# Editing a nanobody against the thioesterase THEM4

The target was the acyl-coenzyme A thioesterase THEM4 from Desulfatibacillum, or possibly one domain of it.

Target sequence: MEETQRIPLPNLEGYNCFACGSANPIGLHMHFFLEGDKVVSDLVLDQNLAGWENLVHGGIISTLMDEIVGWTVITLKRKFFVTRSLNIRYLRPIPVGSKVRVQGKFRSESENGRATIDALLLGPDGRKSATGKAEVAFLSEKRIKEIPQSHQKDMNWLFEQLEIAFNKSALSE

Starting nanobody, 114 residues: DVQLQESGGGLVQAGGSLRLSCAASGSTSSFPRAGWWRQAPGKEREFVARILLGPDTALADSVKGRFTISIDSAENTLALQMNRLKPEDTAVYYCFAYSNRNYWGQGTQVTVSS

In silico complex, binder last:
């Protein structure tokens, strides 16, 4: 077994985000790692996330895709952004109780301040259950000043924590 | 499978400039994070500069405005341009890259005389 050193990414502790917030009692509580050139999150999708029958709701799959896109951008670009589009193909149903992996990969940035992110959801058998393609746009300084101050502080703090985590990982051995 | 080789170190007078280069062999993949660290005698290895895949650069406060990190796409090498060097910059400079694990070069000595 080849050793892969993955880098744990920090969380915003005490936050109520449905996807990654530690304080949301009905949230997904996603945790993220950089693994090679992909940002990944592994989790179990329990029965409270059901849609039809014993299958995970498509909206939950969309939430996983949206969240991994955002974490991919903040991890590898360290800029404020908005998601302009997210296109998802649902390929295989996911039974409740499944352990899944969602992963994001930074593909490219255009001259007009946009970037493309690929997302992939792997089901319990390791096969593709959904794919996603997102376009994000980076915010100008003027637009950043227009978002709530608390959000600006949280994101800048997260950028700093990412730097600390990466430096710590570089020195581990 | 990946080896990093630094070049460009040497002796320079204070106020001078040096350009370090780092070449990777054994891989054609991009690196999500690459950068430079340095270690002076009797001190711990400290961060100098890094570049991310997206790209995004950051430098340590002690070198901001004097050092620049870049990728030379023609040579596929990581570069550190060091200007207005000070005796305090004297150290062994190590190239660093992450892909699925950490890779370090062997280091190149930079000595800045007063």

The site combined the target's N-terminal stretch around Gln5, a strand and turn from Leu34 to Asp37, a patch from Leu76 to Arg78, and the C-terminal helix from Glu163 to Leu171. Numbering runs sequentially along each chain and follows no antibody scheme. All structures and outcomes here were computed, not measured, and real binding may differ.

Each design was compared with the parent sequence, meaning the best one so far.

## R101Y

With R101Y in the sequence, predicted affinity was lower. Arg101, in the binder's CDR3, had only brushed the target's Glu2, Glu3 and Gln5, while tyrosine rested against Glu2. Losing a positive charge near these glutamates may have outweighed the closer contact.

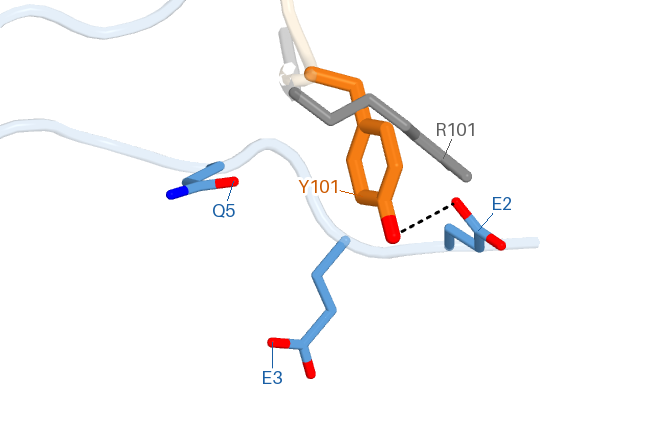
R101Y beside the target's Glu2, Glu3 and Gln5, with the old side chain gray, the new one orange and target residues blue. Here and below, any dashes link polar atoms that lie close in one sampled model; the discussion ignores those that don't recur across predictions.

## D56N

In the D56N variant, modelled recognition of the target was poorer. Asp56 in CDR2 had lain against the target's Lys77 and Arg78. Asparagine hydrogen-bonded to the Lys77 backbone, and the binder's Asn102 gained a backbone bond to Gln5, but binder residues 52, 54 and 55 lost contacts with Leu76 and Lys77. The loop may have needed a negative charge beside this basic patch.

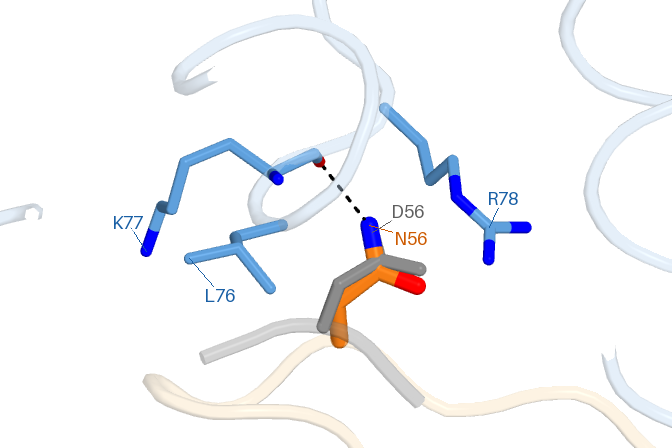
D56N with the target's Leu76, Lys77 and Arg78.

## N102V

In the N102V variant, the binder's predicted hold was far weaker, and the complex could not be modelled reliably. Asn102 in CDR3 had hydrogen-bonded to the target's Gln5 and the backbone of Ser169. Valine's side chain cannot make such bonds, so a link between the target's two ends was probably lost.

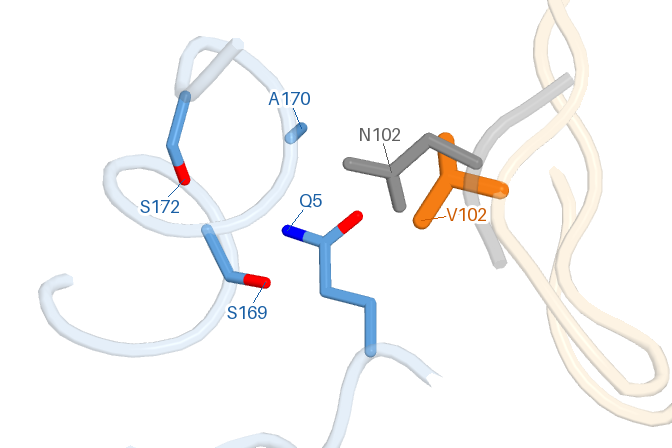
N102V laid onto the parent's pose, near the target's Gln5, Ser169, Ala170 and Ser172.

## R33I

R33I was predicted to leave the binder better able to bind. Arg33 in CDR1 had formed a salt bridge with the target's Glu163, touched Phe166 and hydrogen-bonded to Asn167. Isoleucine gave up the polar contacts and nestled against Leu34 and Phe166, suggesting that a compact hydrophobic group suited this spot. This became the parent sequence.

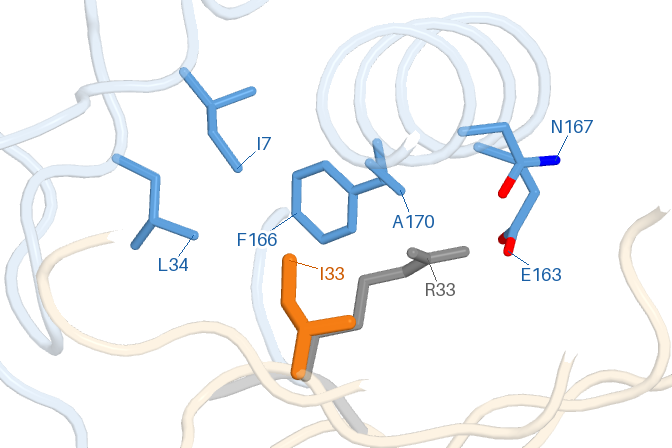
R33I among the target's Leu34, Glu163, Phe166 and Asn167.

## P55N/Y98L/S99N

Carrying P55N/Y98L/S99N, the binder formed a far weaker predicted interaction than the parent sequence, with no dependable placement. Pro55 in CDR2 had bonded through its backbone to the target's Lys77, and Ser99 in CDR3 likewise to Gly36. Tyr98 had contacted Ile7, Leu34 and Gly36 and hydrogen-bonded to the backbone of Gln5, Leu34 and Gly36. Leucine lacks its ring and hydroxyl, making Y98L a suspect, though it was never tested alone.

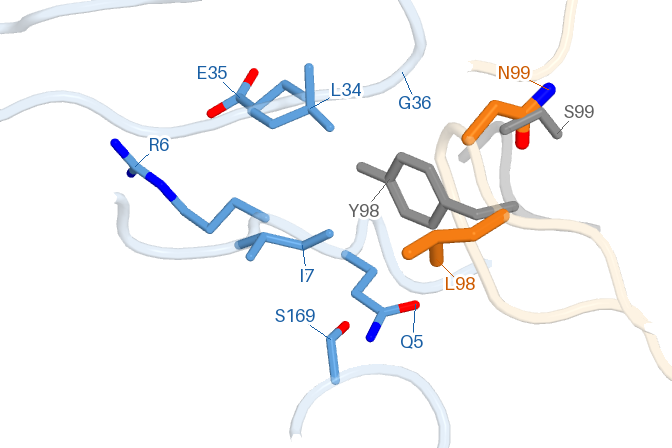
Y98L and S99N near the target's Gln5, Ile7, Leu34 and Gly36.

## R50H/P55I/Y98L

Once R50H/P55I/Y98L was introduced, expected affinity was much lower, and the binder's position became uncertain. Pro55 and Tyr98 were again replaced, now along with CDR2's Arg50, which had formed a salt bridge with the target's Glu163 despite lying near the like-charged Arg78. Shorter, mostly neutral histidine would be a poor stand-in, but the three effects could not be separated.

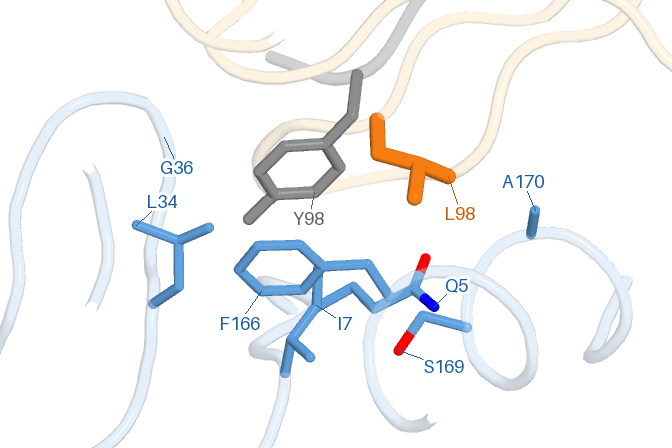
Y98L near the target's Gln5, Ile7, Leu34 and Gly36.

## S30R/P55M/R101L

In the S30R/P55M/R101L variant, computed recognition was far poorer, and no trustworthy complex emerged. Ser30 in CDR1 had only grazed the target's Asp37, Arg101 had skimmed Glu2 and Gln5, and Pro55 had made its backbone bond to Lys77. These modest contacts did not explain so large a loss.

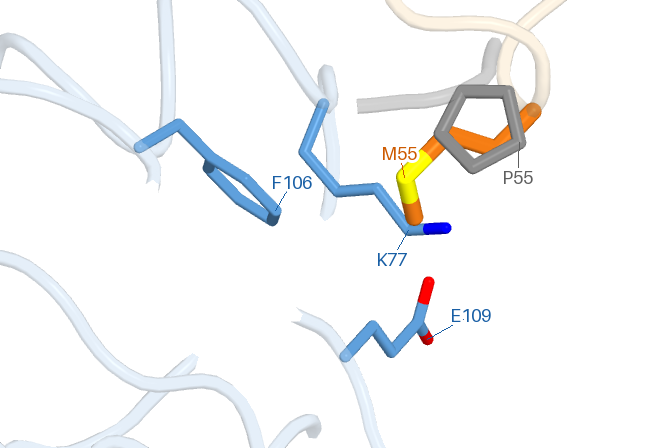
P55M laid onto the parent's pose, near the target's Lys77, Phe106 and Glu109.

## N100D

With N100D, the binder's modelled hold was stronger. This CDR3 position made the same backbone-to-backbone hydrogen bond with the target's Gln5 before and after, while the binder's Ser99 lost its bond to Gly36. The contacts did not account for the gain. N100D joined R33I in the parent sequence.

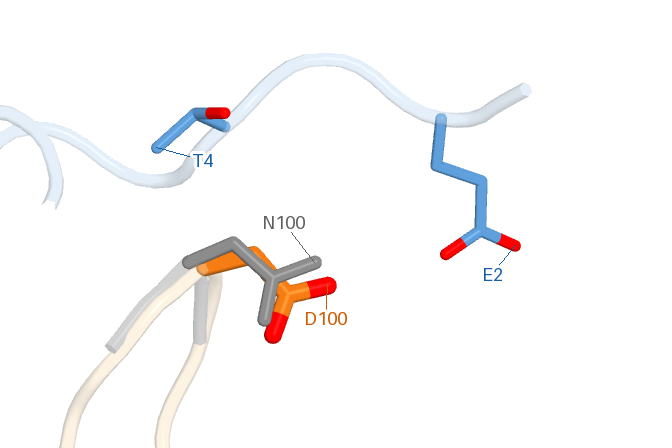
N100D near the target's Glu2 and Thr4.

## P55D/D56N/A58Y

The P55D/D56N/A58Y variant was expected to be better able to bind. In CDR2, Asp55 replaced proline's backbone bond to the target's Lys77 with a salt bridge, although it also sat near the like-charged Glu109. Asn56 traded aspartate's contacts with Lys77 and Arg78 for a hydrogen bond to the Lys77 backbone. Tyr58 lay against Arg78 and Glu163, where alanine had hardly reached Glu163. The binder's Leu53 gained contact with Leu76 and Phe106, while its Gly54 lost a backbone bond to Leu76.

D56N had been unfavorable alone, so Asp55 may have supplied the missing negative charge, but no single edit could be credited. All three were carried forward.

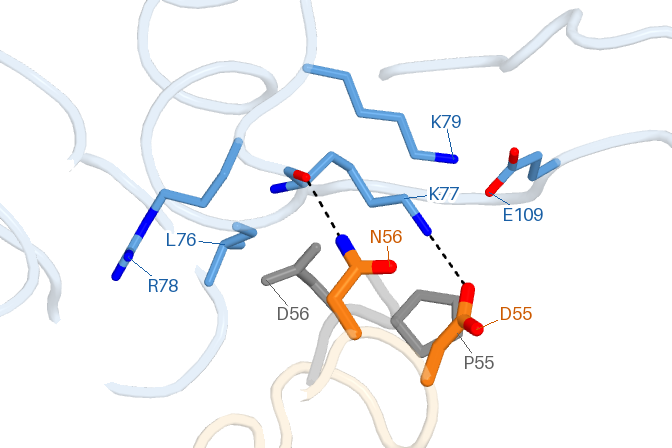
P55D and D56N beside the target's Leu76, Lys77, Arg78 and Glu109.

## S99K

Carrying S99K, the binder formed a predicted interaction that roughly matched that of the parent sequence. Serine's backbone bond to the target's Gly36 was present again in this parent, and lysine kept it. A main-chain contact plausibly left the side chain free to vary. The edit was not kept.

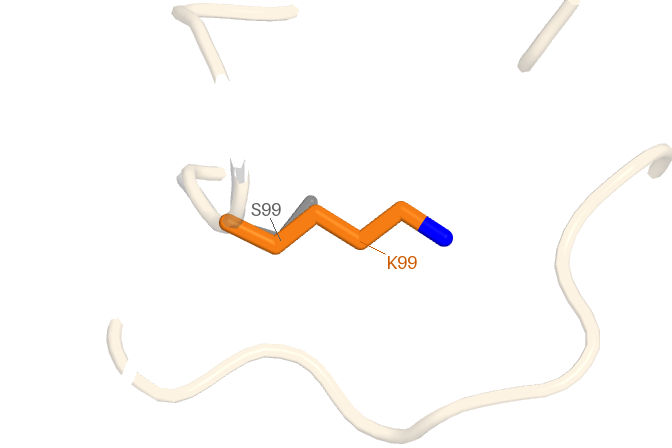
S99K, with no target residue close enough to draw.

## F31L

With F31L in place, predicted affinity was essentially unchanged. Neither side chain at this CDR1 position touched the target consistently, and the binder's Ile33 lost contact with Leu34 at no evident cost. The parent sequence stayed as it was.

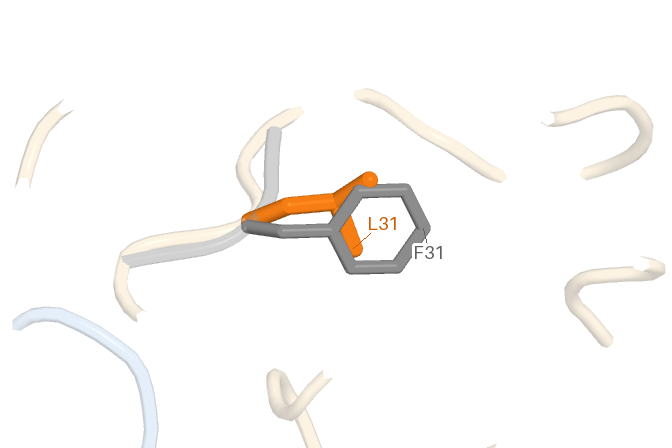
F31L, with no target residue near enough to show.

## L53Y

In the L53Y variant, modelled recognition was poorer. Leu53 in CDR2 had fitted against the target's Leu76 and Phe106, whereas tyrosine made only glancing contact with Asp37 and Phe106. The larger, more polar ring apparently fitted this hydrophobic patch less well.

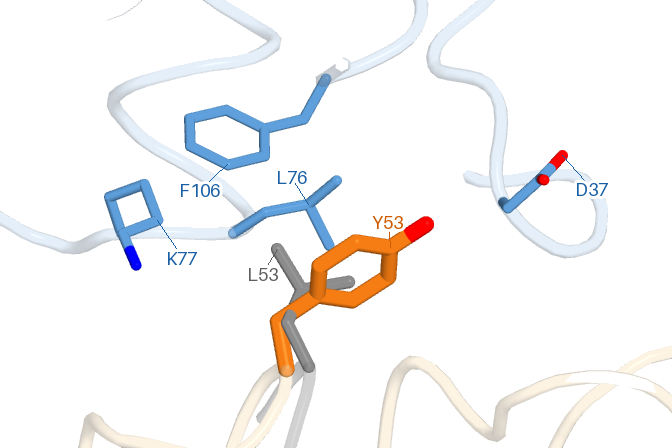
L53Y near the target's Asp37, Leu76, Lys77 and Phe106.

## P32V/A34I/T57I

In the P32V/A34I/T57I variant, the binder's computed hold was about the same. Valine at CDR1 position 32 touched the target's Asp37 as proline had, and binder positions 34 and 57 made no lasting contact before or after.

Elsewhere, the binder's Trp37 switched from packing to hydrogen bonding with Asn167, Arg45 reached Leu171, and Arg50 neared the like-charged Arg78. Its Ile33 and Phe47 lost contact with Leu34 and Asn167, respectively. These shifts may have offset each other, and the edits were not kept.

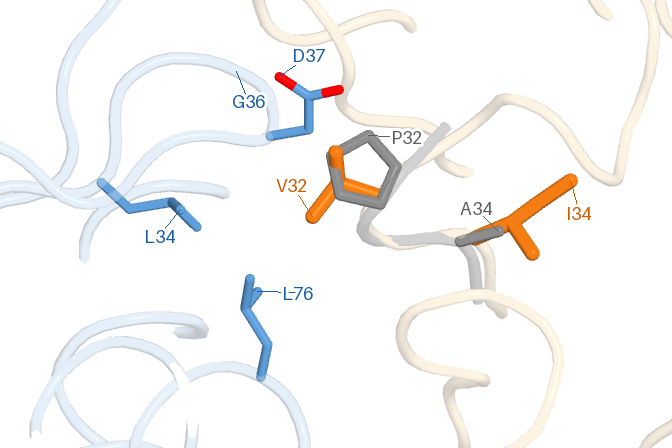
P32V and A34I near the target's Leu34, Gly36, Asp37 and Leu76.

## G54N

G54N was predicted to leave the binder about as able to bind as before. This CDR2 glycine no longer had a regular contact with the target, and asparagine added none. Glycine stayed.

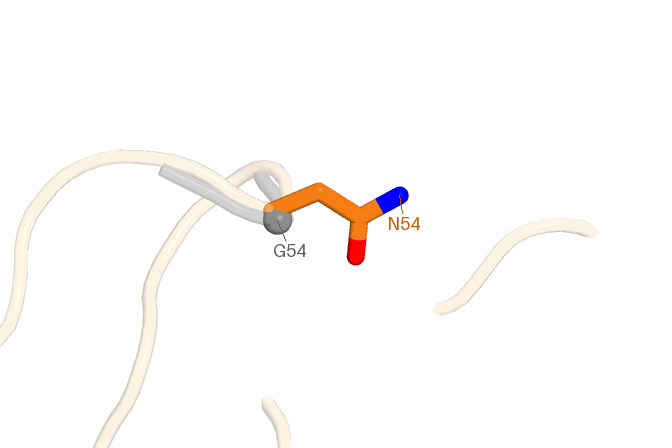
G54N, with no target residue within drawing range.

## R50S

Carrying R50S, the binder formed a far weaker modelled interaction than the parent sequence. By now Arg50 made the salt bridge to the target's Glu163, leaned on Phe166 and hydrogen-bonded to Asn167, as Arg33 once had. Serine kept none of these contacts, and the binder's Ile33 slipped from Leu34. Arginine's reach and charge both seemed to matter.

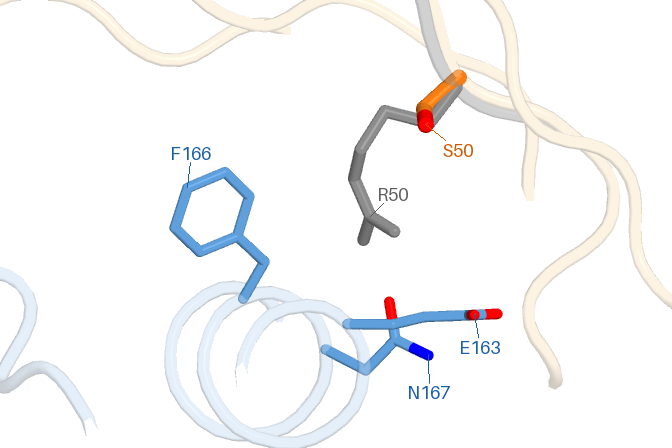
R50S opposite the target's Glu163, Phe166 and Asn167.

## P32K/R50F/L53S

Once P32K/R50F/L53S was in the sequence, expected affinity was much lower, and no binding arrangement could be trusted. The edits replaced Pro32 beside the target's Asp37, Arg50 at Glu163, and Leu53 against Leu76 and Phe106. Phenylalanine cannot form a salt bridge and serine offers little hydrophobic surface. Both concerns fit the earlier single edits, though neither was isolated here.

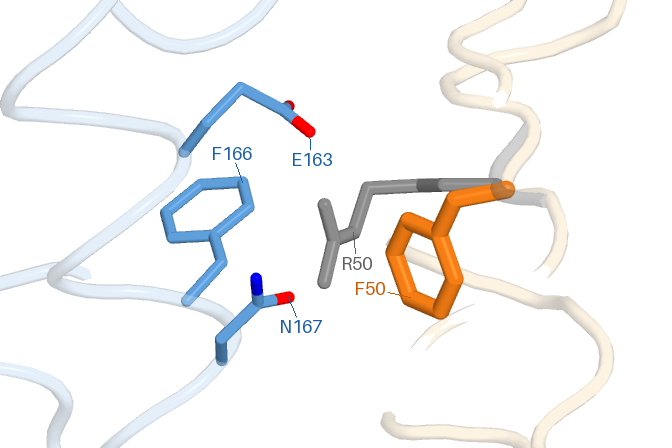
R50F laid onto the parent's pose, near the target's Glu163, Phe166 and Asn167.

## The final design

The best design carried R33I/P55D/D56N/A58Y/N100D. It was predicted to bind far better than the starting nanobody, with a confidently modelled interface.

Final sequence: DVQLQESGGGLVQAGGSLRLSCAASGSTSSFPIAGWWRQAPGKEREFVARILLGDNTYLADSVKGRFTISIDSAENTLALQMNRLKPEDTAVYYCFAYSDRNYWGQGTQVTVSS

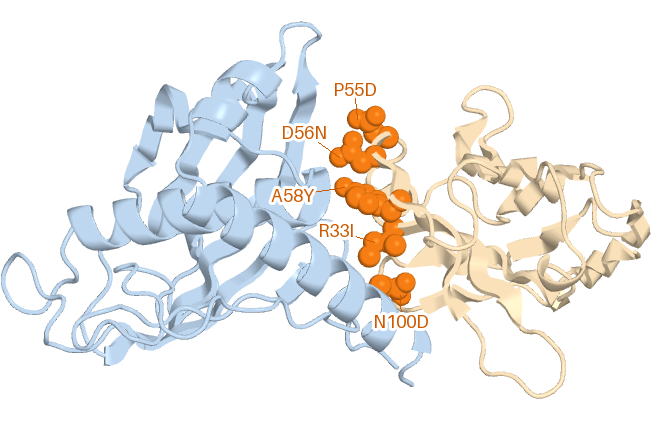
The final complex, with the target pale blue, the binder pale orange and side chains that differ from the start as orange spheres.

## What this target wants from a binder

Along the target's C-terminal helix, the predictions favored a long, positive side chain at binder position 50, facing Glu163, and a compact hydrophobic one at 33, against Leu34 and Phe166. The binder's Trp37, Phe47, Phe96 and Trp104 covered the stretch from Asn167 to Leu171, though none was varied.

In CDR2, they favored leucine at 53 against the target's Leu76 and Phe106, alongside the untested Leu52, and an acidic residue near Lys77. Asp55, Asn56 and Tyr58 were supported only as a set.

In CDR3, they favored a hydrogen-bonding side chain at 102, aspartate over asparagine at 100, arginine over tyrosine at 101 and, less certainly, tyrosine at 98. Binder positions 31, 54 and 99 tolerated the edits tried.

The predictions argued against removing Arg50, putting valine at 102 or tyrosine at 53, and neutralizing Asp56 on its own.